User: The target is the transcription elongation factor GreA from the Patescibacteria group: MANKTLLTKEGYQKLVFQLNELKDKRDTLVTRIEEVTQTDESGEDGLTTQLKEELELISNKIDVLEEALEGSEIISGAINTNHVNIGCKVKIKLSNIKELEFNIVSELEADPANNKISDQSPLGQALLGKKINDEIMVDAPAGKITYKILAIN

The starting design is a 78-residue minibinder: SKEKELIKVLYDYLSNFDVPEESAEEMKRALESKGSFKEKVKEILALAEKVFKKFYLLGSKRTRKRAEKLIKFAKENQ

Computed backbone of the complex, before any changes:
Amino acid sequence: MANKTLLTKEGYQKLVFQLNELKDKRDTLVTRIEEVTQTDESGEDGLTTQLKEELELISNKIDVLEEALEGSEIISGAINTNHVNIGCKVKIKLSNIKELEFNIVSELEADPANNKISDQSPLGQALLGKKINDEIMVDAPAGKITYKILAIN
Amino acid sequence: SKEKELIKVLYDYLSNFDVPEESAEEMKRALESKGSFKEKVKEILALAEKVFKKFYLLGSKRTRKRAEKLIKFAKENQ
């Protein structure tokens, strides 16, 4: 049986929006590719290759999102915060210097620039299953980094 | 060609959902620029290294491996 994708409610809505955006981009891109090939450019060049790779990327993302949304399971509202789980917001302290706050989400919801980290990331993996006041250690290129869990919400 | 290869390696990296959108668009714009192949490679390398360093612990292992491949390709061709 296929595994269900665990999504927050916000994540589900965002993925639906993203799917519709990608479908619009795909339609526009198909037209652009037709236009470029009709002008008979020496289109073994970078532009033609890039447009085709973009179409493949968009099409694959559409397929992944459609499958995930069809088979998704929404994380229900009563999130157990005894341990870090997908759907939790976790506050951590970096080496006694800086407090950081992350939402732990599935890979499809991941948005590291906005502190939504995948359960598949090094930090997400290290945090899963941990409790408040636990210390975790992750390997980074410059050495090991230690975090302490301050809150789970 | 090397440009075709750069495009394929870049888009393999960009296929990951956890690549920051703004950074992905900057890299695509670098490919679309009027610069030489070497100038495109240099710009993409700078962007990729910045993202790789900033998000090393926050992106998936698959994304990190693909970023390393892109960075390696760019370093070999700058």

How does it sit?

Reply: Every structure and binding outcome here is computed, not measured. The binder's first helix lays I7 and Y11 along a target helix, from G46 to L57, and its loop residue F17 rests further along. From the third helix, binder F55, Y56, L57 and L58 cover a mostly nonpolar target patch that includes P112, L123 and A140. Binder K28 and R62 form salt bridges with target E54 and E107, respectively. Each candidate is compared with the template, the best design so far.

User: Binder F17 lies against target K61, V64, L65 and L108. Does the F17W candidate bind less or more avidly than the template?

Reply: More avidly, by prediction, so it becomes the template. W17 keeps those partners and adds target E107, probably because its larger ring spans more surface. Binder S60 also meets target Q120, though binder L14 loses a backbone hydrogen bond to target K61.

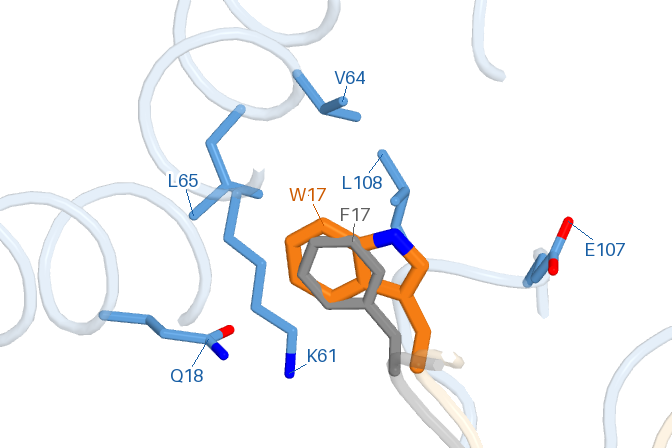
F17W, with the old side chain gray, the new one orange, and target residues including K61, V64 and E107 blue. Only one of the repeated predictions is pictured each time, with dashes for its possible hydrogen bonds; the discussion ignores those that don't recur across predictions.

User: Binder Y11 hydrogen-bonds to target Q50 and E54, W17 covers the site just described, and A67 has no steady contact. What does Y11Q/W17D/A67L do to affinity?

Reply: Lowers it sharply in the prediction, and no reliable pose emerges. Trading two interface rings for smaller polar groups is the likely cause.

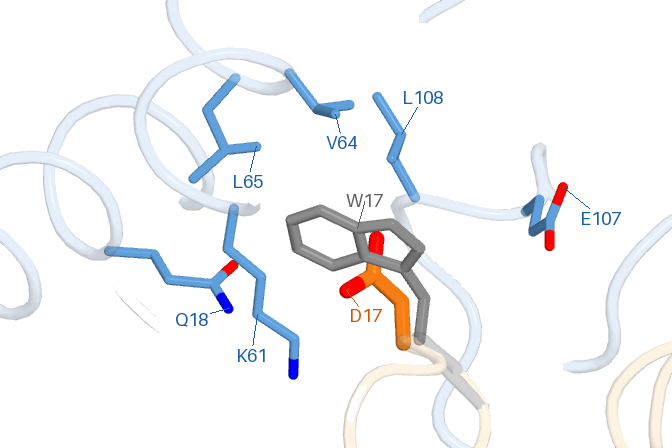
W17D overlaid on the template's pose, near target V64, L65 and E107.

User: Binder L57 contacts target V138, A140 and Y147, and its backbone hydrogen-bonds to that of target L123. Binder E21 grazes target K25. With Y11 also changing, is binding up, down or flat after Y11I/E21K/L57F?

Reply: Far down, as modelled, with no dependable placement. Isoleucine lacks tyrosine's hydrogen-bonding hydroxyl, and phenylalanine may fit the leucine's site poorly.

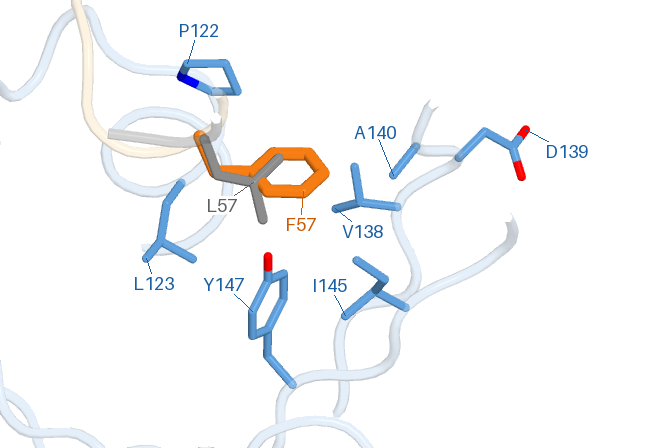
L57F beside target L123, V138 and A140.

User: Binder L14 brushes target L57 and K61, binder G59 skims target S121 and P122, and binder E68 has no steady partner. Tighter or looser after L14M/G59I/E68K?

Reply: Tighter, by prediction, and all three carry forward. Binder I59 now rests on target P112, and binder R64 on target P122, while M14 and K68 add nothing evident. The new nonpolar packing may explain the gain, but no substitution is isolated.

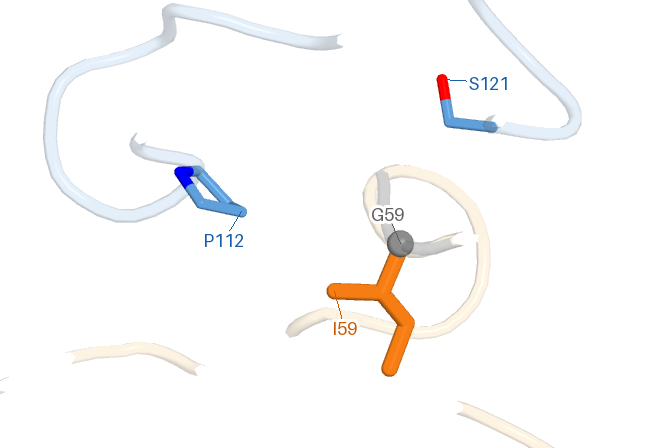
G59I with target P112 and S121.

User: Binder I7 sits against target G46, T49, Q50 and E53, beside Y11, while binder L57 covers target V138 and A140. Does I7L/Y11Q/L57P improve binding?

Reply: No, predicted binding declines steeply, and the pose shifts. Binder L7 has no steady contact, Q11 hardly reaches the target, and P57 retains only the backbone bond. Losing packing on both patches probably accounts for it.

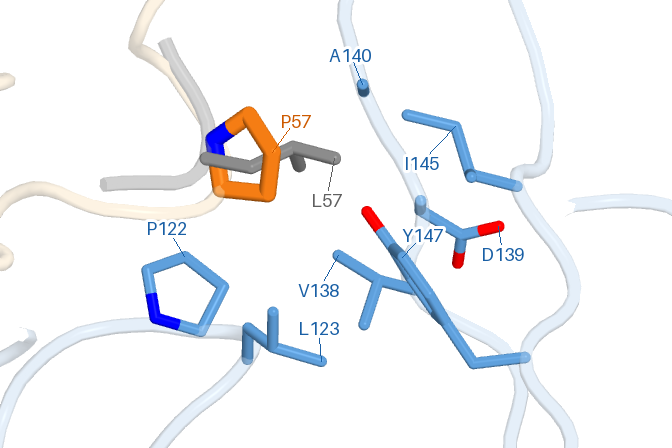
L57P near target L123, V138 and A140.

User: Binder Y11 lies along target Q50, E53, E54 and L57, while binder D18 and R64 touch target P112 and P122, respectively. Does Y11R/D18E/R64L bind less or more avidly?

Reply: Much less avidly, as computed. Binder R11 only grazes the helix, I7 loses most of its packing, and E18 brings negative charge near target E107. Binder L64 still meets target P122. Despite the nearby glutamates, arginine seems a poor replacement for the ring.

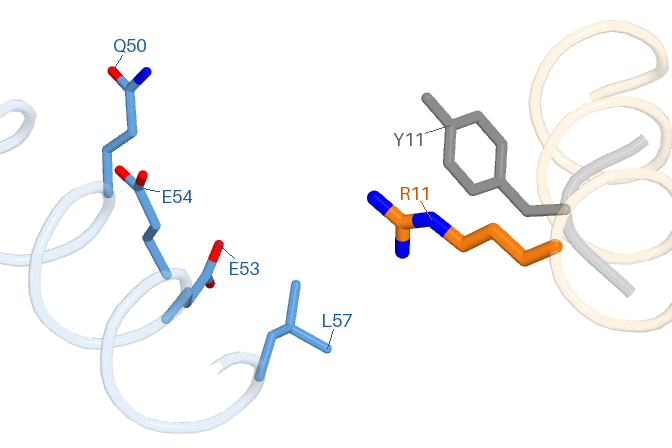
Y11R facing target Q50, E53, E54 and L57.

User: Binder I7 leans on the target helix, M14 brushes it, and I59 meets target P112. What does I7T/M14F/I59M do to affinity?

Reply: Lowers predicted affinity greatly. Binder T7 and F14 make no steady contact, M59 only skims the surface, and Y11 loses its bond to target Q50. Isoleucine at position 7 may help seat that tyrosine.

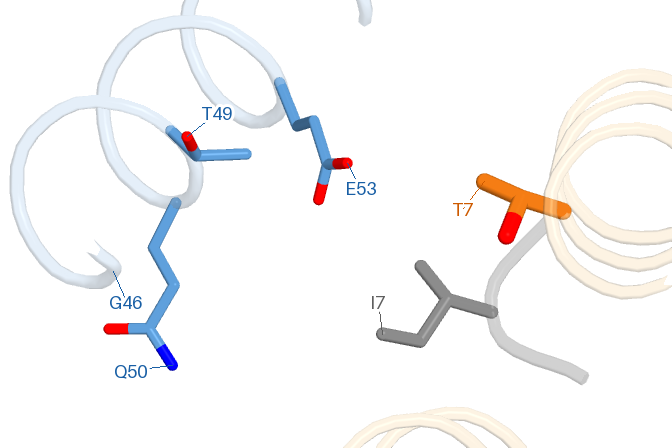
I7T with target G46, T49, Q50 and E53.

User: Binder W17 reaches target E107, binder K28 pairs with target E54, and binder I59 touches target P112. Up, down or flat after W17F/K28Q/I59W?

Reply: Far down, by prediction. Binder F17 misses target E107, Q28 cannot form the salt bridge, and W59 makes only glancing contact. Binder I7 and Y11 lose contacts too, so several losses probably add up.

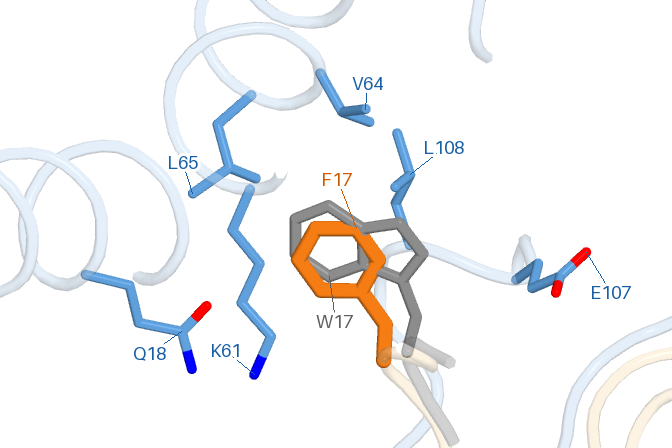
W17F among target K61, V64, L65 and E107.

User: Binder E5 has no lasting contact with the target. Tighter or looser after E5K?

Reply: Neither, really: predicted binding is about the same, and the template stays. The lysine finds no partner either, which presumably makes the charge reversal unimportant.

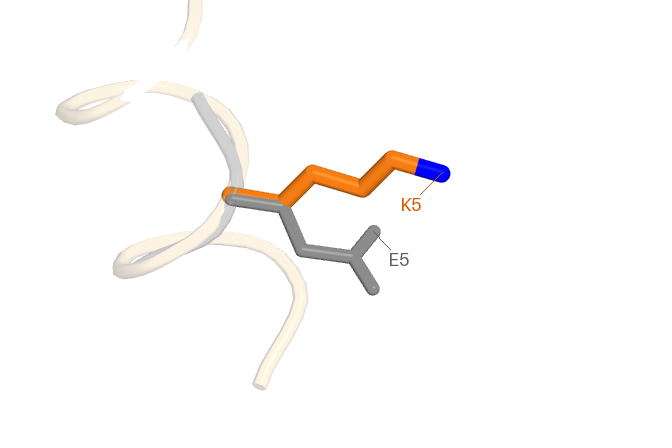
E5K, with no target residue close enough to draw.

User: Binder L57 rests on target V138 and A140. Does L57M alone improve binding?

Reply: No, modelled binding declines. Methionine keeps those contacts and the backbone bond, and even adds target P122, so the contacts don't explain it. Its more flexible chain may cost more to hold still.

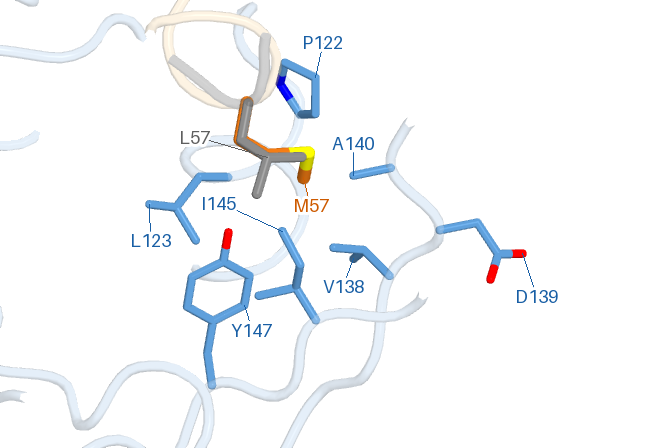
L57M beside target P122, L123, V138 and A140.

User: Binder K4 touches target T49, and the Y11 and W17 rings lie further along that helix. Does K4E/Y11Q/W17E bind less or more avidly?

Reply: Far less avidly, by prediction, with no trustworthy pose. Both rings are gone, and a carboxylate probably suits neither the target's nonpolar V64 and L65 nor its acidic E107.

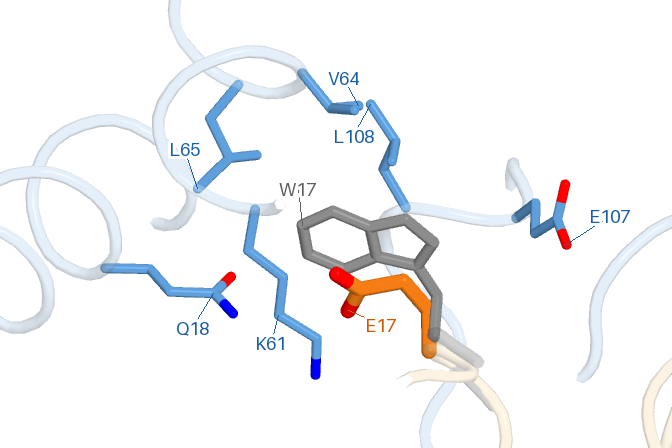
W17E superimposed on the template's pose, near target V64, L65 and E107.

User: Binder M14 grazes target L57 and K61, binder W17 covers the site around target V64, and binder K54 has no steady partner. What does M14L/W17P/K54E do to affinity?

Reply: Lowers it, as computed. Binder P17 touches only target E107, and binder I59 leaves target P112, while L14 and E54 add nothing. Proline is probably too small to cover the tryptophan's site.

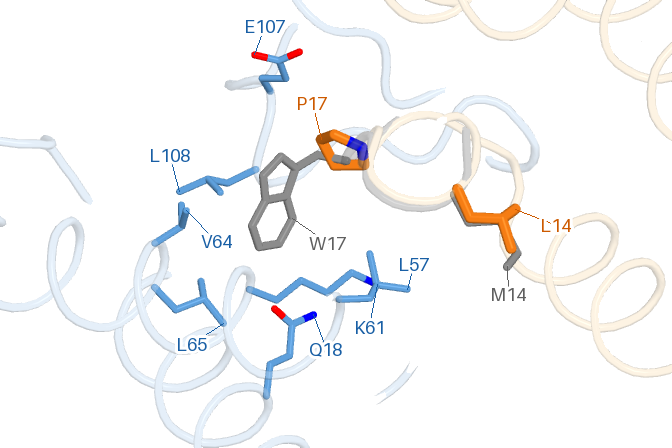
W17P and M14L with target L57, K61, V64 and E107.

User: Binder Y11 bonds to target Q50 and E54, binder W17 reaches target L65 and L108, and binder D18 meets target P112. Up, down or flat after Y11H/W17Q/D18M?

Reply: Down a long way, in the prediction. Binder H11 retains only target L57, and binder I7 loses most of its packing. Binder Q17 hydrogen-bonds to target Q18 and binder M18 adds target A110, but these gains apparently cannot replace the large rings.

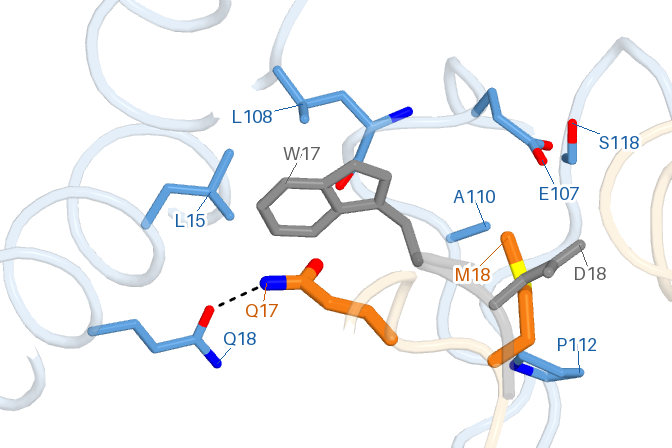
W17Q and D18M near target Q18, A110 and P112.

User: Binder L58 nestles among target F102, P112, I117 and L123, next to binder L57, while I7 holds the target helix. Tighter or looser after I7K/L57F/L58Y?

Reply: Much looser, as modelled, and the binder cannot be placed with confidence. Adjacent rings may crowd the nonpolar patch, while lysine lacks isoleucine's compact shape.

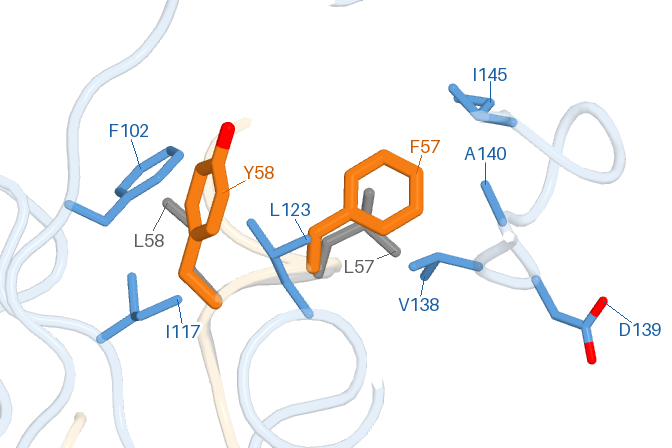
L57F and L58Y among target F102, I117, L123 and V138.

User: Binder E3 skims target G46, binder Y11 bonds to target Q50 and E54, and binder L57 covers target V138 and A140. Does E3V/Y11F/L57Q improve binding?

Reply: No, predicted binding declines severely, leaving no reliable pose. Removing the tyrosine's hydroxyl could be responsible, as could putting an amide on a nonpolar surface.

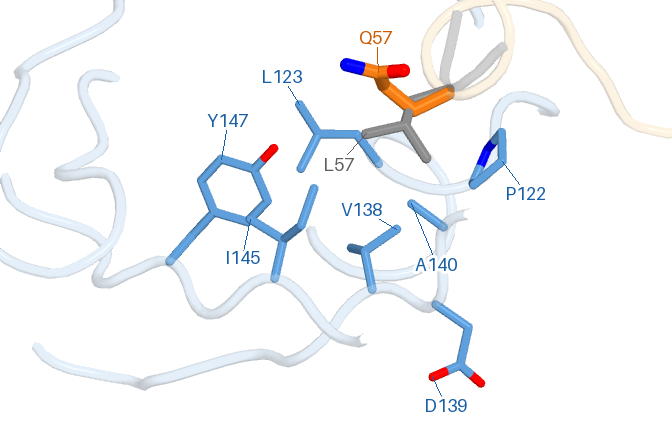
L57Q with target L123, V138 and A140.

User: Binder S15 brushes target L57 and K61, binder L58 occupies the site by target F102, and the binder's own K61 grazes target Q120. Does S15I/L58F/K61Y bind less or more avidly?

Reply: Less avidly, by prediction. Binder I15 settles against target L57, N60 and K61, and binder F58 and Y61 keep the old partners, but I59 loses target P112. The bulkier F58 may displace its neighbour, though that effect isn't isolated.

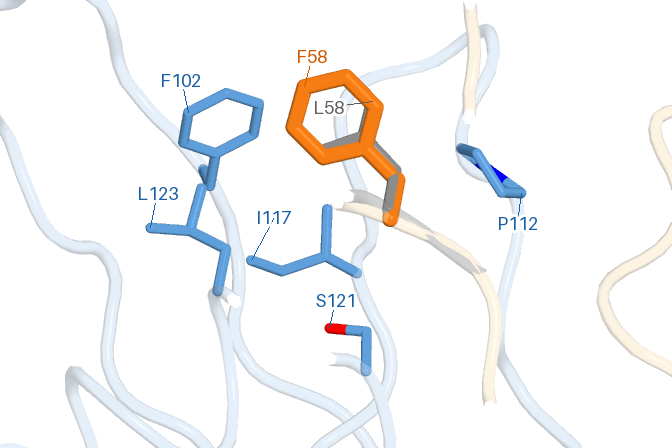
L58F among target F102, P112, I117 and L123.

User: Binder W17 extends to target E107, binder F55 lies on target P112 and A113, and binder S60 meets target Q120. What does W17F/F55Y/S60G do to affinity?

Reply: Lowers it, as modelled. Binder Y55 keeps its partners and M14 gains a backbone bond to target K61, but binder F17 misses target E107 and G60 hardly touches anything. That fits the earlier preference for tryptophan, though losing serine may contribute.

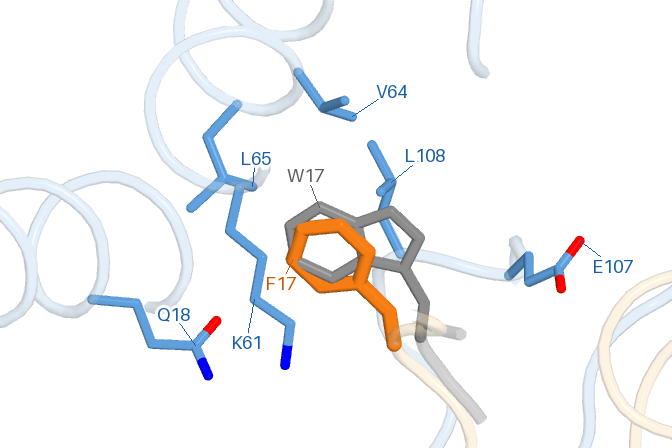
W17F beside target V64, L65, E107 and L108.

User: Binder E5, V9 and F52 all lack steady target contacts. Up, down or flat after E5K/V9L/F52L?

Reply: Up, by prediction, and this candidate becomes the template. The new side chains have no steady contacts either, though binder M14 gains a backbone hydrogen bond to target K61. Since E5K alone changes little, the leucines may be adjusting the binder's own packing, but the contacts don't establish that.

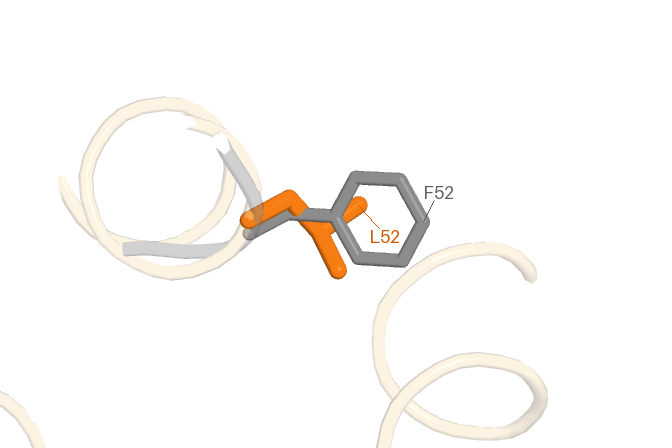
F52L, with no target residue near enough to show.

User: Binder I7 and L31 both touch target Q50, and binder Y56 rests on target A140 and P141. Tighter or looser after I7L/L31I/Y56F?

Reply: Looser, as computed. Binder F56 keeps its partners, but L7 and I31 lose theirs, and Y11 no longer bonds to target Q50. Leucine and isoleucine are isomers, so branching appears to matter here.

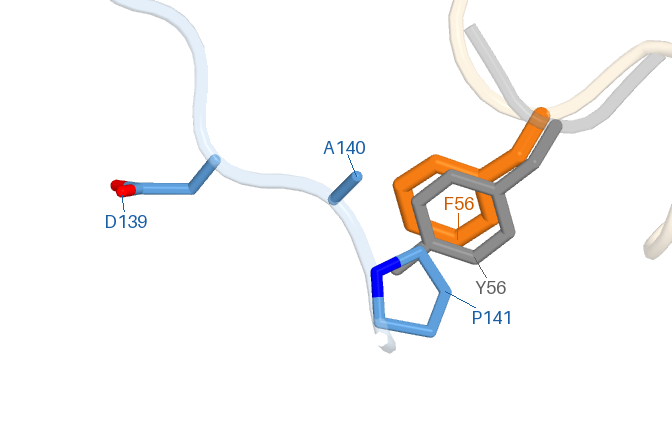
Y56F with target D139, A140 and P141.

User: Which design comes out best overall?

Reply: The one carrying E5K/V9L/L14M/F17W/F52L/G59I/E68K: SKEKKLIKLLYDYMSNWDVPEESAEEMKRALESKGSFKEKVKEILALAEKVLKKFYLLISKRTRKRAKKLIKFAKENQ

It is predicted to bind far better than the start, with a confidently modelled interface that also includes a salt bridge from binder K8 to target E53.

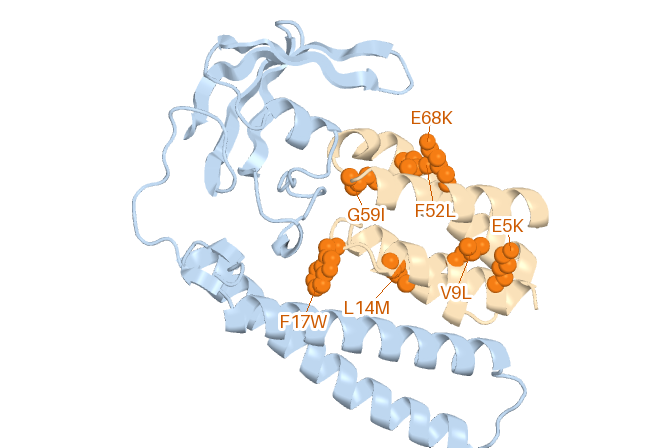
The final complex, with the target pale blue, the binder pale orange, and side chains that differ from the start as orange spheres.

User: What does this target want from a binder?

Reply: The predictions favor holding two surfaces at once. Along the target helix, they favor a beta-branched isoleucine at binder position 7, a tyrosine at 11 that both packs and hydrogen-bonds, and a broad tryptophan at 17, supported by binder L31 and the K28 salt bridge.

On the nonpolar patch, they favor leucines at binder positions 57 and 58, with the backbone bond to target L123. Rings at binder 55 and 56 and isoleucine at 59 flank them, while binder R62 pairs with target E107.

They disfavor small or acidic residues at binder 17, replacing I7 or Y11, and bulkier, more flexible or polar substitutes for those leucines. The evidence is cleanest for tryptophan over phenylalanine at 17 and leucine over methionine at 57; the other preferences are inferred from contacts and combined substitutions.